Client: The target is the PUB domain of Caenorhabditis elegans UBX domain-containing protein 6.

Target sequence: ETAIETICKYCQNILEHPGEDKYKSIRLGNKAFQERVASVVGGRAFLEAVGFTEKSEGEDKFLVFTKPSDVHL

Starting nanobody, numbered sequentially along the chain: QVQLQESGGGLVQAGGSLRLSCAASGYTDSINEMAWYRQAPGKEREFVAAIDDDGDTQYADSVKGRFTISRDNAKNTVYLQMNSLKPEDTAVYYCAAFEFGDDGNAVYWGQGTQVTVSS

Predicted structure:
């Protein structure tokens, strides 16, 4: 499954569940995320373009969707 | 769909030990990583420790050698053994669980448990 297909699933969860914060965060250190998305050129940049921004939690990092309304897909 | 229940917090003197527990219930089959974070008053929340399905662990530098994360897969429970506690460890400790799979991802947070270390 391509990085784009994975990213589309992330965005679809946000669209279908706009009040559910659980879909709006990705831990950067997650092995499956690294393998499917972060290891692919442009994969992380695409998430940032659709509205995810990096947030630090001490020594750990997340990508967090921060737009208050709709997701542009 | 996943609920996290923390326990084990409390008041302890510096040098003491506490063991935190976090039990995950609900649809837990897709949880592939669990972790502890903490937030002291007036500070941003920070990473403490994580453990994944392979048993690989990660620790913040400030807790290495003092804290140990472990997991009971049969109960979907993670533990944080905290030894040699210092006043700077005082914080609300939050459990987190991470889903990641073909259907996307989700992050779940517990309500937090207070740890207070007196000098």
């Amino acid at each position: 499954e391509t990085a784009i297909e994975t990213i589309c699933k992330y965005c679809q969860n946000i669209l279908e569940h706009p009040g559910e914060d659980k879909y709006k965060s990705i831990r950067l250190g997650n092995k499956a995320f690294q393998e499917r998305v972060a290891s692919v050129v442009g994969g992380r940049a695409f998430l940032e373009a659709v509205g995810f921004t990096e947030k630090s939690e001490g020594e750990d990092k997340f990508l967090v969707f921060t737009k208050p309304s709709d997701v542009h897909l | 769909q996943v609920q996290l229940q923390e326990s084990g917090g409390g008041l302890v003197q510096a040098g003491g030990s506490l063991r935190l527990s976090c039990a995950a219930s609900g649809y837990t089959d897709s949880i592939n990583e669990m972790a502890w974070y903490r937030q002291a008053p007036g500070k941003e929340r920070e990473f403490v420790a994580a453990i994944d399905d392979d048993g690989d662990t990660q620790y913040a530098d400030s807790v290495k050698g003092r804290f140990t994360i472990s997991r009971d897969n049969a109960k979907n429970t993670v533990y944080l053994q905290m030894n040699s506690l210092k006043p700077e460890d005082t914080a609300v400790y939050y459990c987190a669980a991470f889903e990641f799979g073909d259907d996307g991802n989700a992050v779940y947070w517990g309500q937090g448990t207070q740890v207070t270390v007196s000098s």

Consultant: All structures and binding effects here are computed predictions, presumably reasonable guesses but not measurements.

Client: The first variant changes binder Glu99 to Ser, Asp102 to Pro and Val107 to Ile. Glu99 has no lasting contact, Asp102 bonds to target Lys9 and Arg36, and Val107 meets target Lys22 and Ser25. Is it a poorer binder than the reference, our starting design?

Consultant: Yes, it is predicted to be slightly poorer. Ile107 adds contact with target Phe62 and Ser99 stays unengaged, while Pro102 gives up the Lys9 hydrogen bond and Arg36 salt bridge. No single substitution can be blamed.

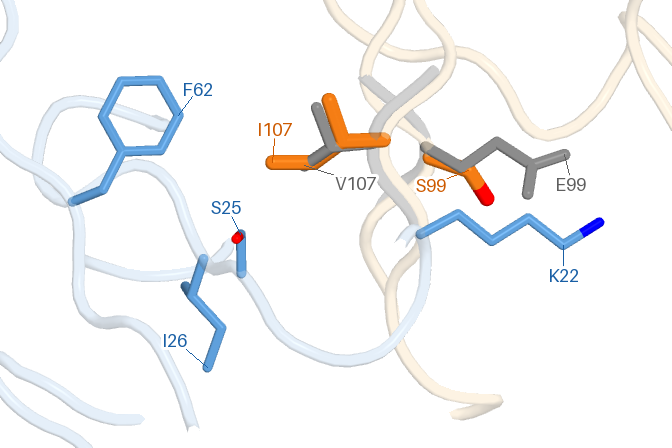
Val107 to Ile and Glu99 to Ser, with old side chains gray, new ones orange, and target Lys22, Ser25 and Phe62 blue. Only one of the repeated predictions is pictured each time, with dashes for its possible hydrogen bonds; the description keeps to bonds found in a majority of the models.

Client: Suppose the reference acquires Asp56 to Ser, Phe100 to Leu and Asn105 to Leu. Asp56 pairs with target Lys31, Phe100 lies against target Tyr10, Ala32, Phe33 and Arg36, and Asn105 meets target Tyr10 and Ser25. Which direction would binding move?

Consultant: Downward, the predictions suggest. Both leucines touch target Tyr10, but position 56 loses its salt bridge and 105 its hydrogen bond, which may outweigh the new packing.

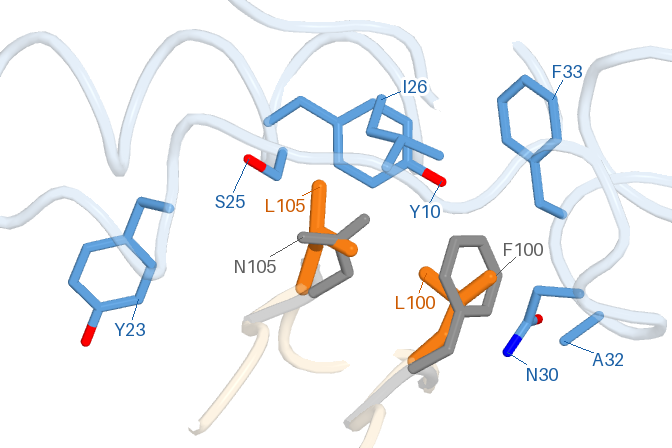
Phe100 to Leu and Asn105 to Leu, with target Tyr10, Ile26 and Phe33.

Client: Binder Asn32, in CDR1, hydrogen-bonds to target Asn30. Does Asn32 to Asp weaken binding?

Consultant: No, predicted binding looks unaffected. Aspartate keeps that bond, probably because it has nearly the same shape.

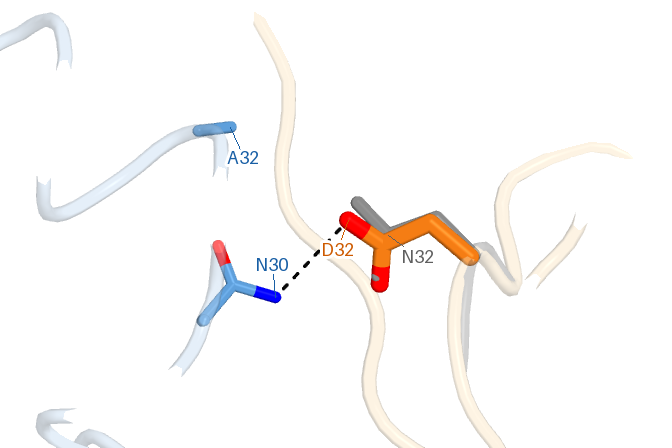
Asn32 to Asp, with target Asn30 and Ala32.

Client: In CDR3, Asp102 has a backbone hydrogen bond to target Lys9 and a salt bridge to target Arg36. Does Asp102 to Pro alone make a poorer binder?

Consultant: No, an equivalent one is predicted. Proline only grazes Lys9 and loses both bonds, suggesting that they are dispensable.

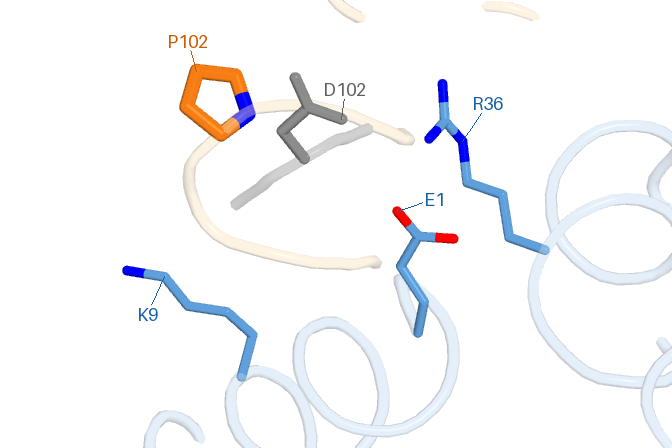
Asp102 to Pro, with target Lys9 and Arg36.

Client: If the same residue changes instead from Asp102 to Glu, where would binding move?

Consultant: Probably nowhere; the prediction stays flat. Glutamate keeps the backbone bond to target Lys9 but not the bridge to target Arg36, which again seems to add little.

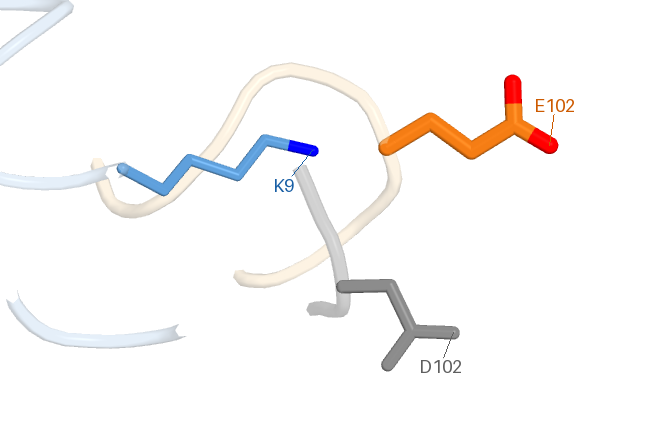
Asp102 to Glu, with target Lys9 and the old binder overlaid on the new pose.

Client: Binder Tyr59 brushes target Glu59, Phe100 sits against target Tyr10 and Phe33, and Val107 against target Ser25. Do Tyr59 to Arg, Phe100 to Met and Val107 to Trp together weaken binding?

Consultant: Yes, they are predicted to. No reliable bound arrangement emerges, so contacts cannot explain why.

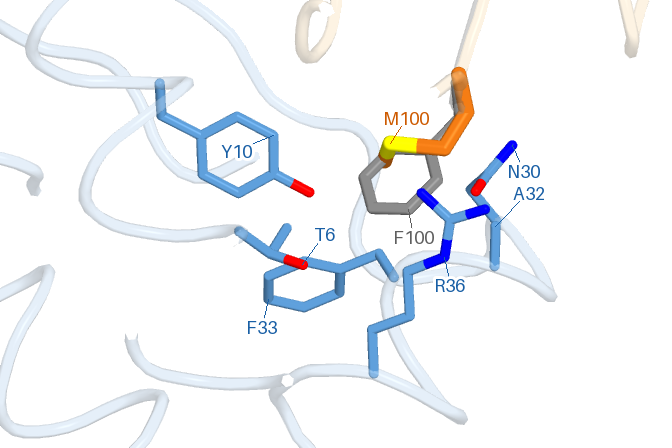
Phe100 to Met, with target Tyr10, Phe33 and Arg36.

Client: Binder Asp103 bonds through its backbone to target Asn13, while Asn105 and Val107 both meet target Ser25. Is a variant with Asp103 to Glu, Asn105 to Leu and Val107 to Thr a poorer binder?

Consultant: No, it is modelled as equivalent. Glu103 gains a salt bridge to target Lys9, Leu105 rests against target Tyr10 and Ile26, and Thr107 hydrogen-bonds to Ser25. Hydrogen bonds lost at binder positions 33, 102 and 105 may offset these gains.

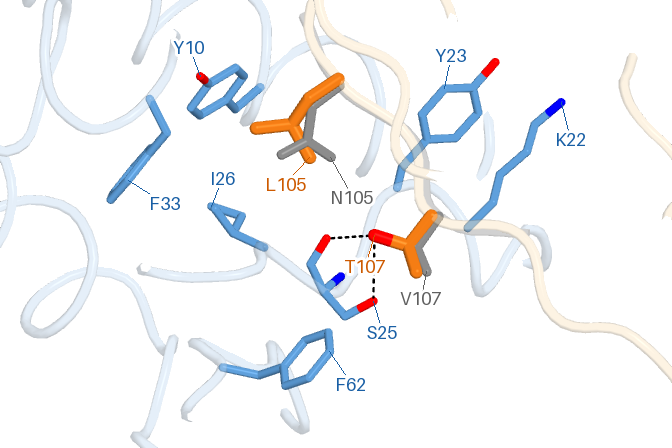
Asn105 to Leu and Val107 to Thr, with target Tyr10, Ser25 and Ile26.

Client: Imagine Phe100 to Ala, Gly101 to Asp and Val107 to Thr. Phe100 leans on the target's helices, Gly101 has no stable partner, and Val107 touches target Lys22 and Ser25. Which way would binding go?

Consultant: Slightly upward in the prediction, and this becomes the reference. Ala100 makes only faint contact, but the Asp101 backbone bonds to target Arg36, and Thr107 bonds to both backbone and side chain of Ser25. These bonds may compensate for the missing ring.

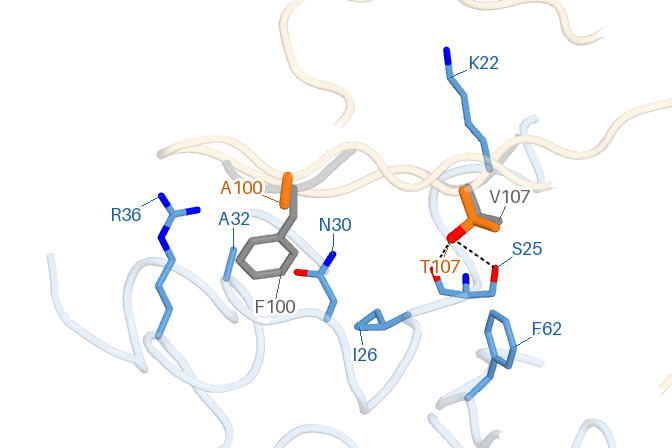
Phe100 to Ala and Val107 to Thr, with target Ser25, Ala32 and Arg36.

Client: Binder Glu99 has no regular partner on the target. Does Glu99 to Arg weaken binding?

Consultant: No, computed binding looks unchanged. Arginine merely skims target Asn13 and Tyr23, probably too lightly for the charge reversal to matter.

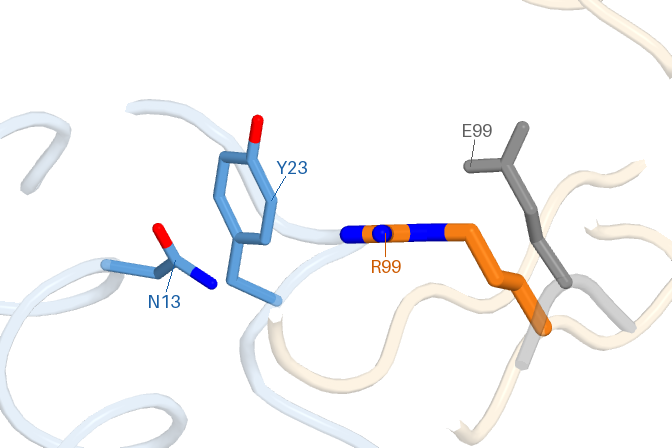
Glu99 to Arg, with target Asn13 and Tyr23.

Client: In CDR2, Asp52 forms a salt bridge with target Lys31. Is the Asp52 to Glu variant a poorer binder?

Consultant: Yes, a poorer one is predicted. Glu52 hardly meets Lys31, and binder Asp56 loses its bridge to that lysine too. The charge is unchanged, so the extra length probably disturbs this acidic cluster.

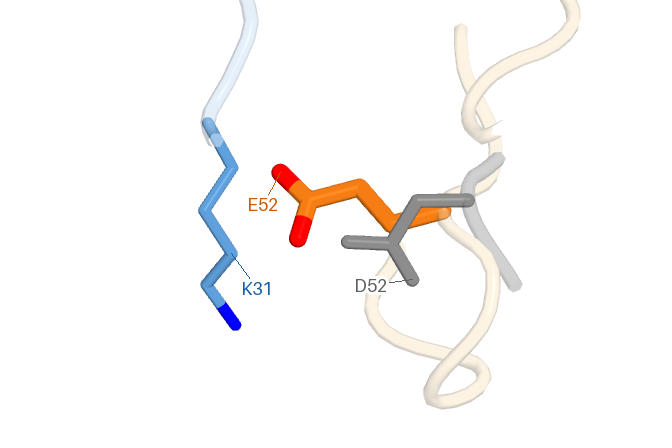
Asp52 to Glu, with target Lys31.

Client: In CDR3, Phe98 rests on the target's strand residues Arg27 and Phe62. With Phe98 to Thr, which direction would binding move?

Consultant: Sharply downward, by prediction, with no dependable pose to inspect. Small, polar threonine presumably cannot replace the ring's broad packing surface.

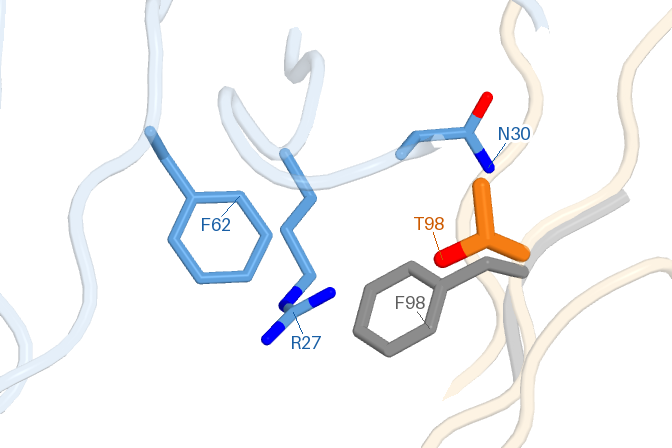
Phe98 to Thr, with target Arg27, Asn30 and Phe62.

Client: Binder Asp101 bonds to target Arg36, Asn105 touches target Tyr10 and Ile26, and both Asn105 and Thr107 bond to target Ser25. Do Asp101 to Gln, Asn105 to Leu and Thr107 to Ala weaken binding?

Consultant: No, they strengthen predicted binding, and this becomes the reference. Gln101 and Ala107 keep the backbone bonds to target Arg36 and Lys22, while Leu105 settles against target Tyr10 and Phe33. Covering those rings may outweigh the lost Ser25 bonds, though this variant cannot separate the substitutions.

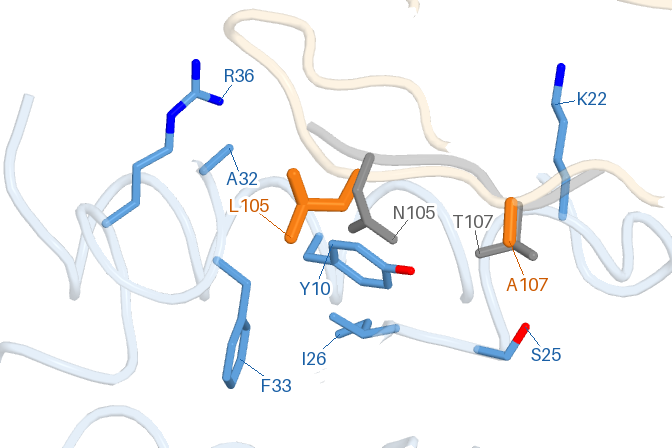
Asn105 to Leu and Thr107 to Ala, with target Tyr10, Ser25 and Phe33.

Client: Binder Phe98 still spans target Arg27 and Phe62. Is the Phe98 to Ile variant a poorer binder?

Consultant: Yes, far poorer in the prediction. Isoleucine scarcely reaches target Arg27 and Asn30 and loses Phe62. Being hydrophobic is apparently not enough without the ring's reach and flat face.

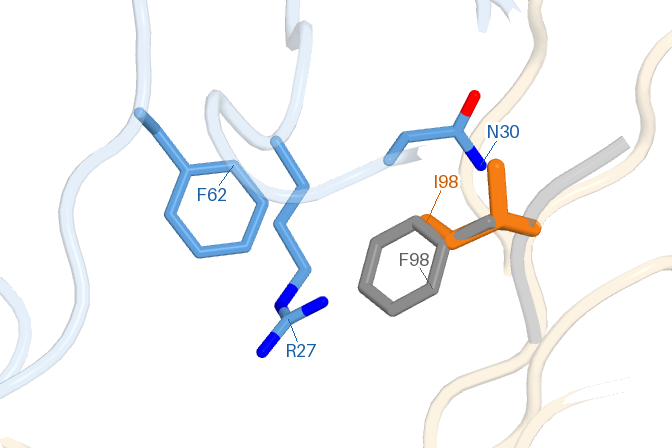
Phe98 to Ile, with target Arg27, Asn30 and Phe62.

Client: Suppose the reference takes Ala100 to Phe, Leu105 to Asn and Ala107 to Val. Ala100 grazes target Ala32 and Arg36, Leu105 covers target Tyr10 and Phe33, and Ala107 bonds to the target's Lys22 backbone. Where would binding move?

Consultant: Downward is the expectation. Phe100 regains target Tyr10 and Val107 touches target Ser25, but Asn105 bonds to Tyr10 without reaching Phe33, and binder Gln101 loses its Arg36 bond. The restored bulk seemingly cannot repay those losses.

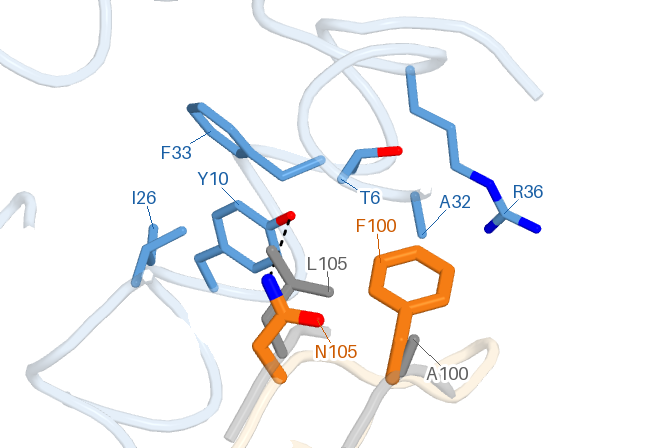
Leu105 to Asn and Ala100 to Phe, with target Tyr10, Phe33 and Arg36.

Client: Binder Ala107 has only its backbone bond to target Lys22. Does Ala107 to Thr weaken binding?

Consultant: No, it slightly strengthens modelled binding and joins the reference. Threonine keeps that bond and adds one to the backbone of target Ser25, the likely source of the gain.

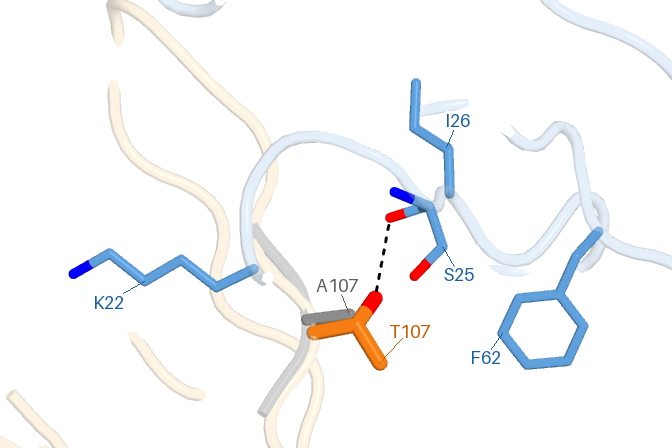
Ala107 to Thr, with target Lys22 and Ser25.

Client: Phe98 to Gly removes the binder side chain lying on target Arg27 and Phe62. Is that variant a poorer binder?

Consultant: Yes, it is predicted to be far poorer. Glycine only brushes target Asn30, again suggesting that the ring's packing is central.

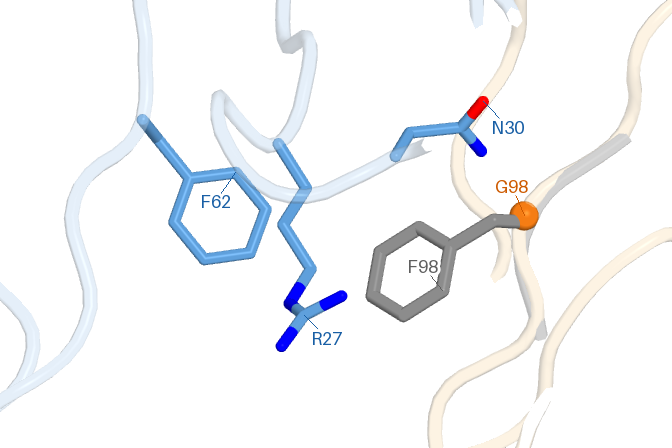
Phe98 to Gly, with target Arg27, Asn30 and Phe62.

Client: Binder Leu105 contacts target Tyr10 and Phe33. If the reference acquires Leu105 to Gln, which way would binding go?

Consultant: Steeply downward, the predictions say. Glutamine touches target Tyr10 and Ile26 and bonds to the target's Ser25 backbone, but leaves Phe33. This aromatic patch seems to favor a nonpolar partner over an extra hydrogen bond.

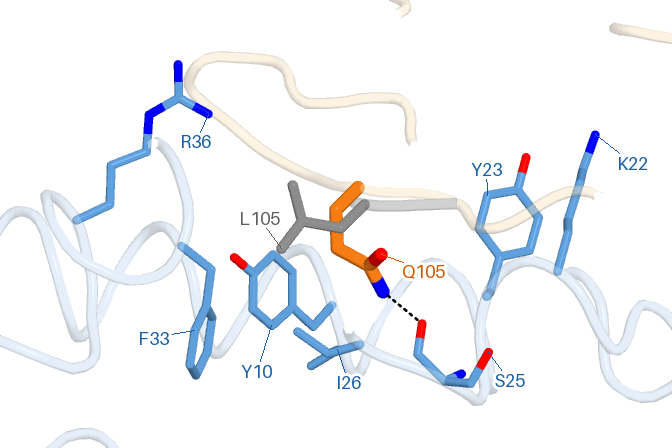
Leu105 to Gln, with target Tyr10, Ser25, Ile26 and Phe33.

Client: Binder Asn32 still hydrogen-bonds to target Asn30. Does Asn32 to Tyr weaken binding?

Consultant: Yes, predicted binding falls greatly, and the binder's placement becomes uncertain. Since aspartate is tolerated, tyrosine's bulk is a plausible cause.

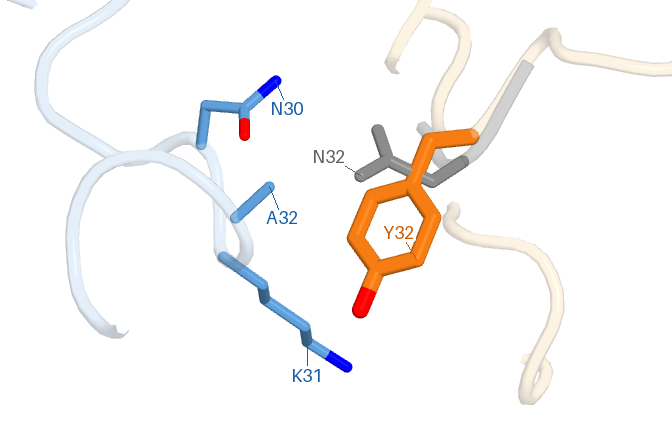
Asn32 to Tyr, with target Asn30, Lys31 and Ala32.

Client: Binder Ala100 skims target Ala32 and Arg36, Asp102 skims target Lys9, and Leu105 lies on target Tyr10 and Phe33. Is a variant with Ala100 to Phe, Asp102 to Glu and Leu105 to Gln a poorer binder?

Consultant: Yes, it is computed to be poorer. Phe100 packs widely, Glu102 pairs with Arg36 and Gln105 bonds to the target's Tyr23 backbone, yet binder Gln101 and Asp103 lose their bonds to target Arg36 and Asn13. Losing leucine probably contributes, given its effect alone.

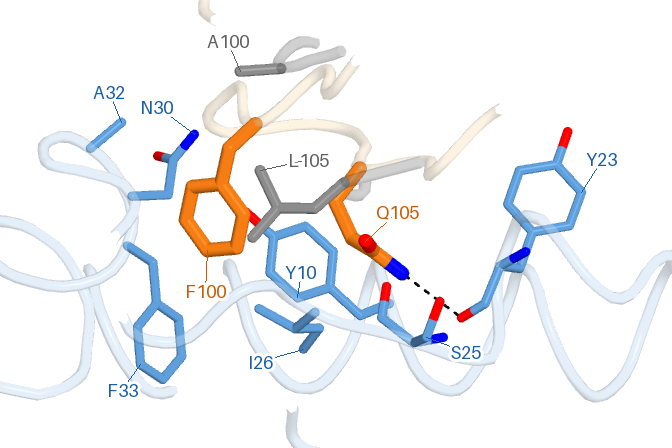
Leu105 to Gln and Ala100 to Phe, with target Tyr10, Tyr23 and Phe33.

Client: Which design is best overall?

Consultant: The one carrying Phe100 to Ala, Gly101 to Gln, Asn105 to Leu and Val107 to Thr. It is predicted to bind far better than the start, with moderate confidence in its interface.

Final sequence: QVQLQESGGGLVQAGGSLRLSCAASGYTDSINEMAWYRQAPGKEREFVAAIDDDGDTQYADSVKGRFTISRDNAKNTVYLQMNSLKPEDTAVYYCAAFEAQDDGLATYWGQGTQVTVSS

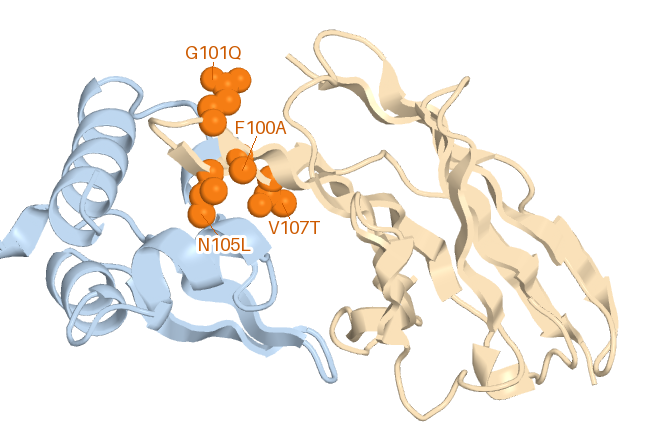
The final complex, with the target pale blue, the binder pale orange and the substituted side chains as orange spheres.

Client: What does this target want from a binder?

Consultant: The predictions favor an aromatic ring at 98 against target Arg27 and Phe62, nonpolar leucine at 105 against target Tyr10 and Phe33, and, more mildly, threonine at 107 bonding to target Ser25. They also favor short polar side chains: aspartate at 52 for target Lys31, and asparagine or aspartate at 32 for target Asn30.

Binder Glu33 pairs with target Arg27, and framework Tyr37, Arg45 and Phe47 meet the target around Glu57, though no variant tests them. Binder positions 99 and 102 tolerate the single substitutions tried, and 100 can be small in the final combination.

The predictions argue against replacing the ring at 98 with something smaller, making 105 polar, lengthening 52 or putting a bulky ring at 32.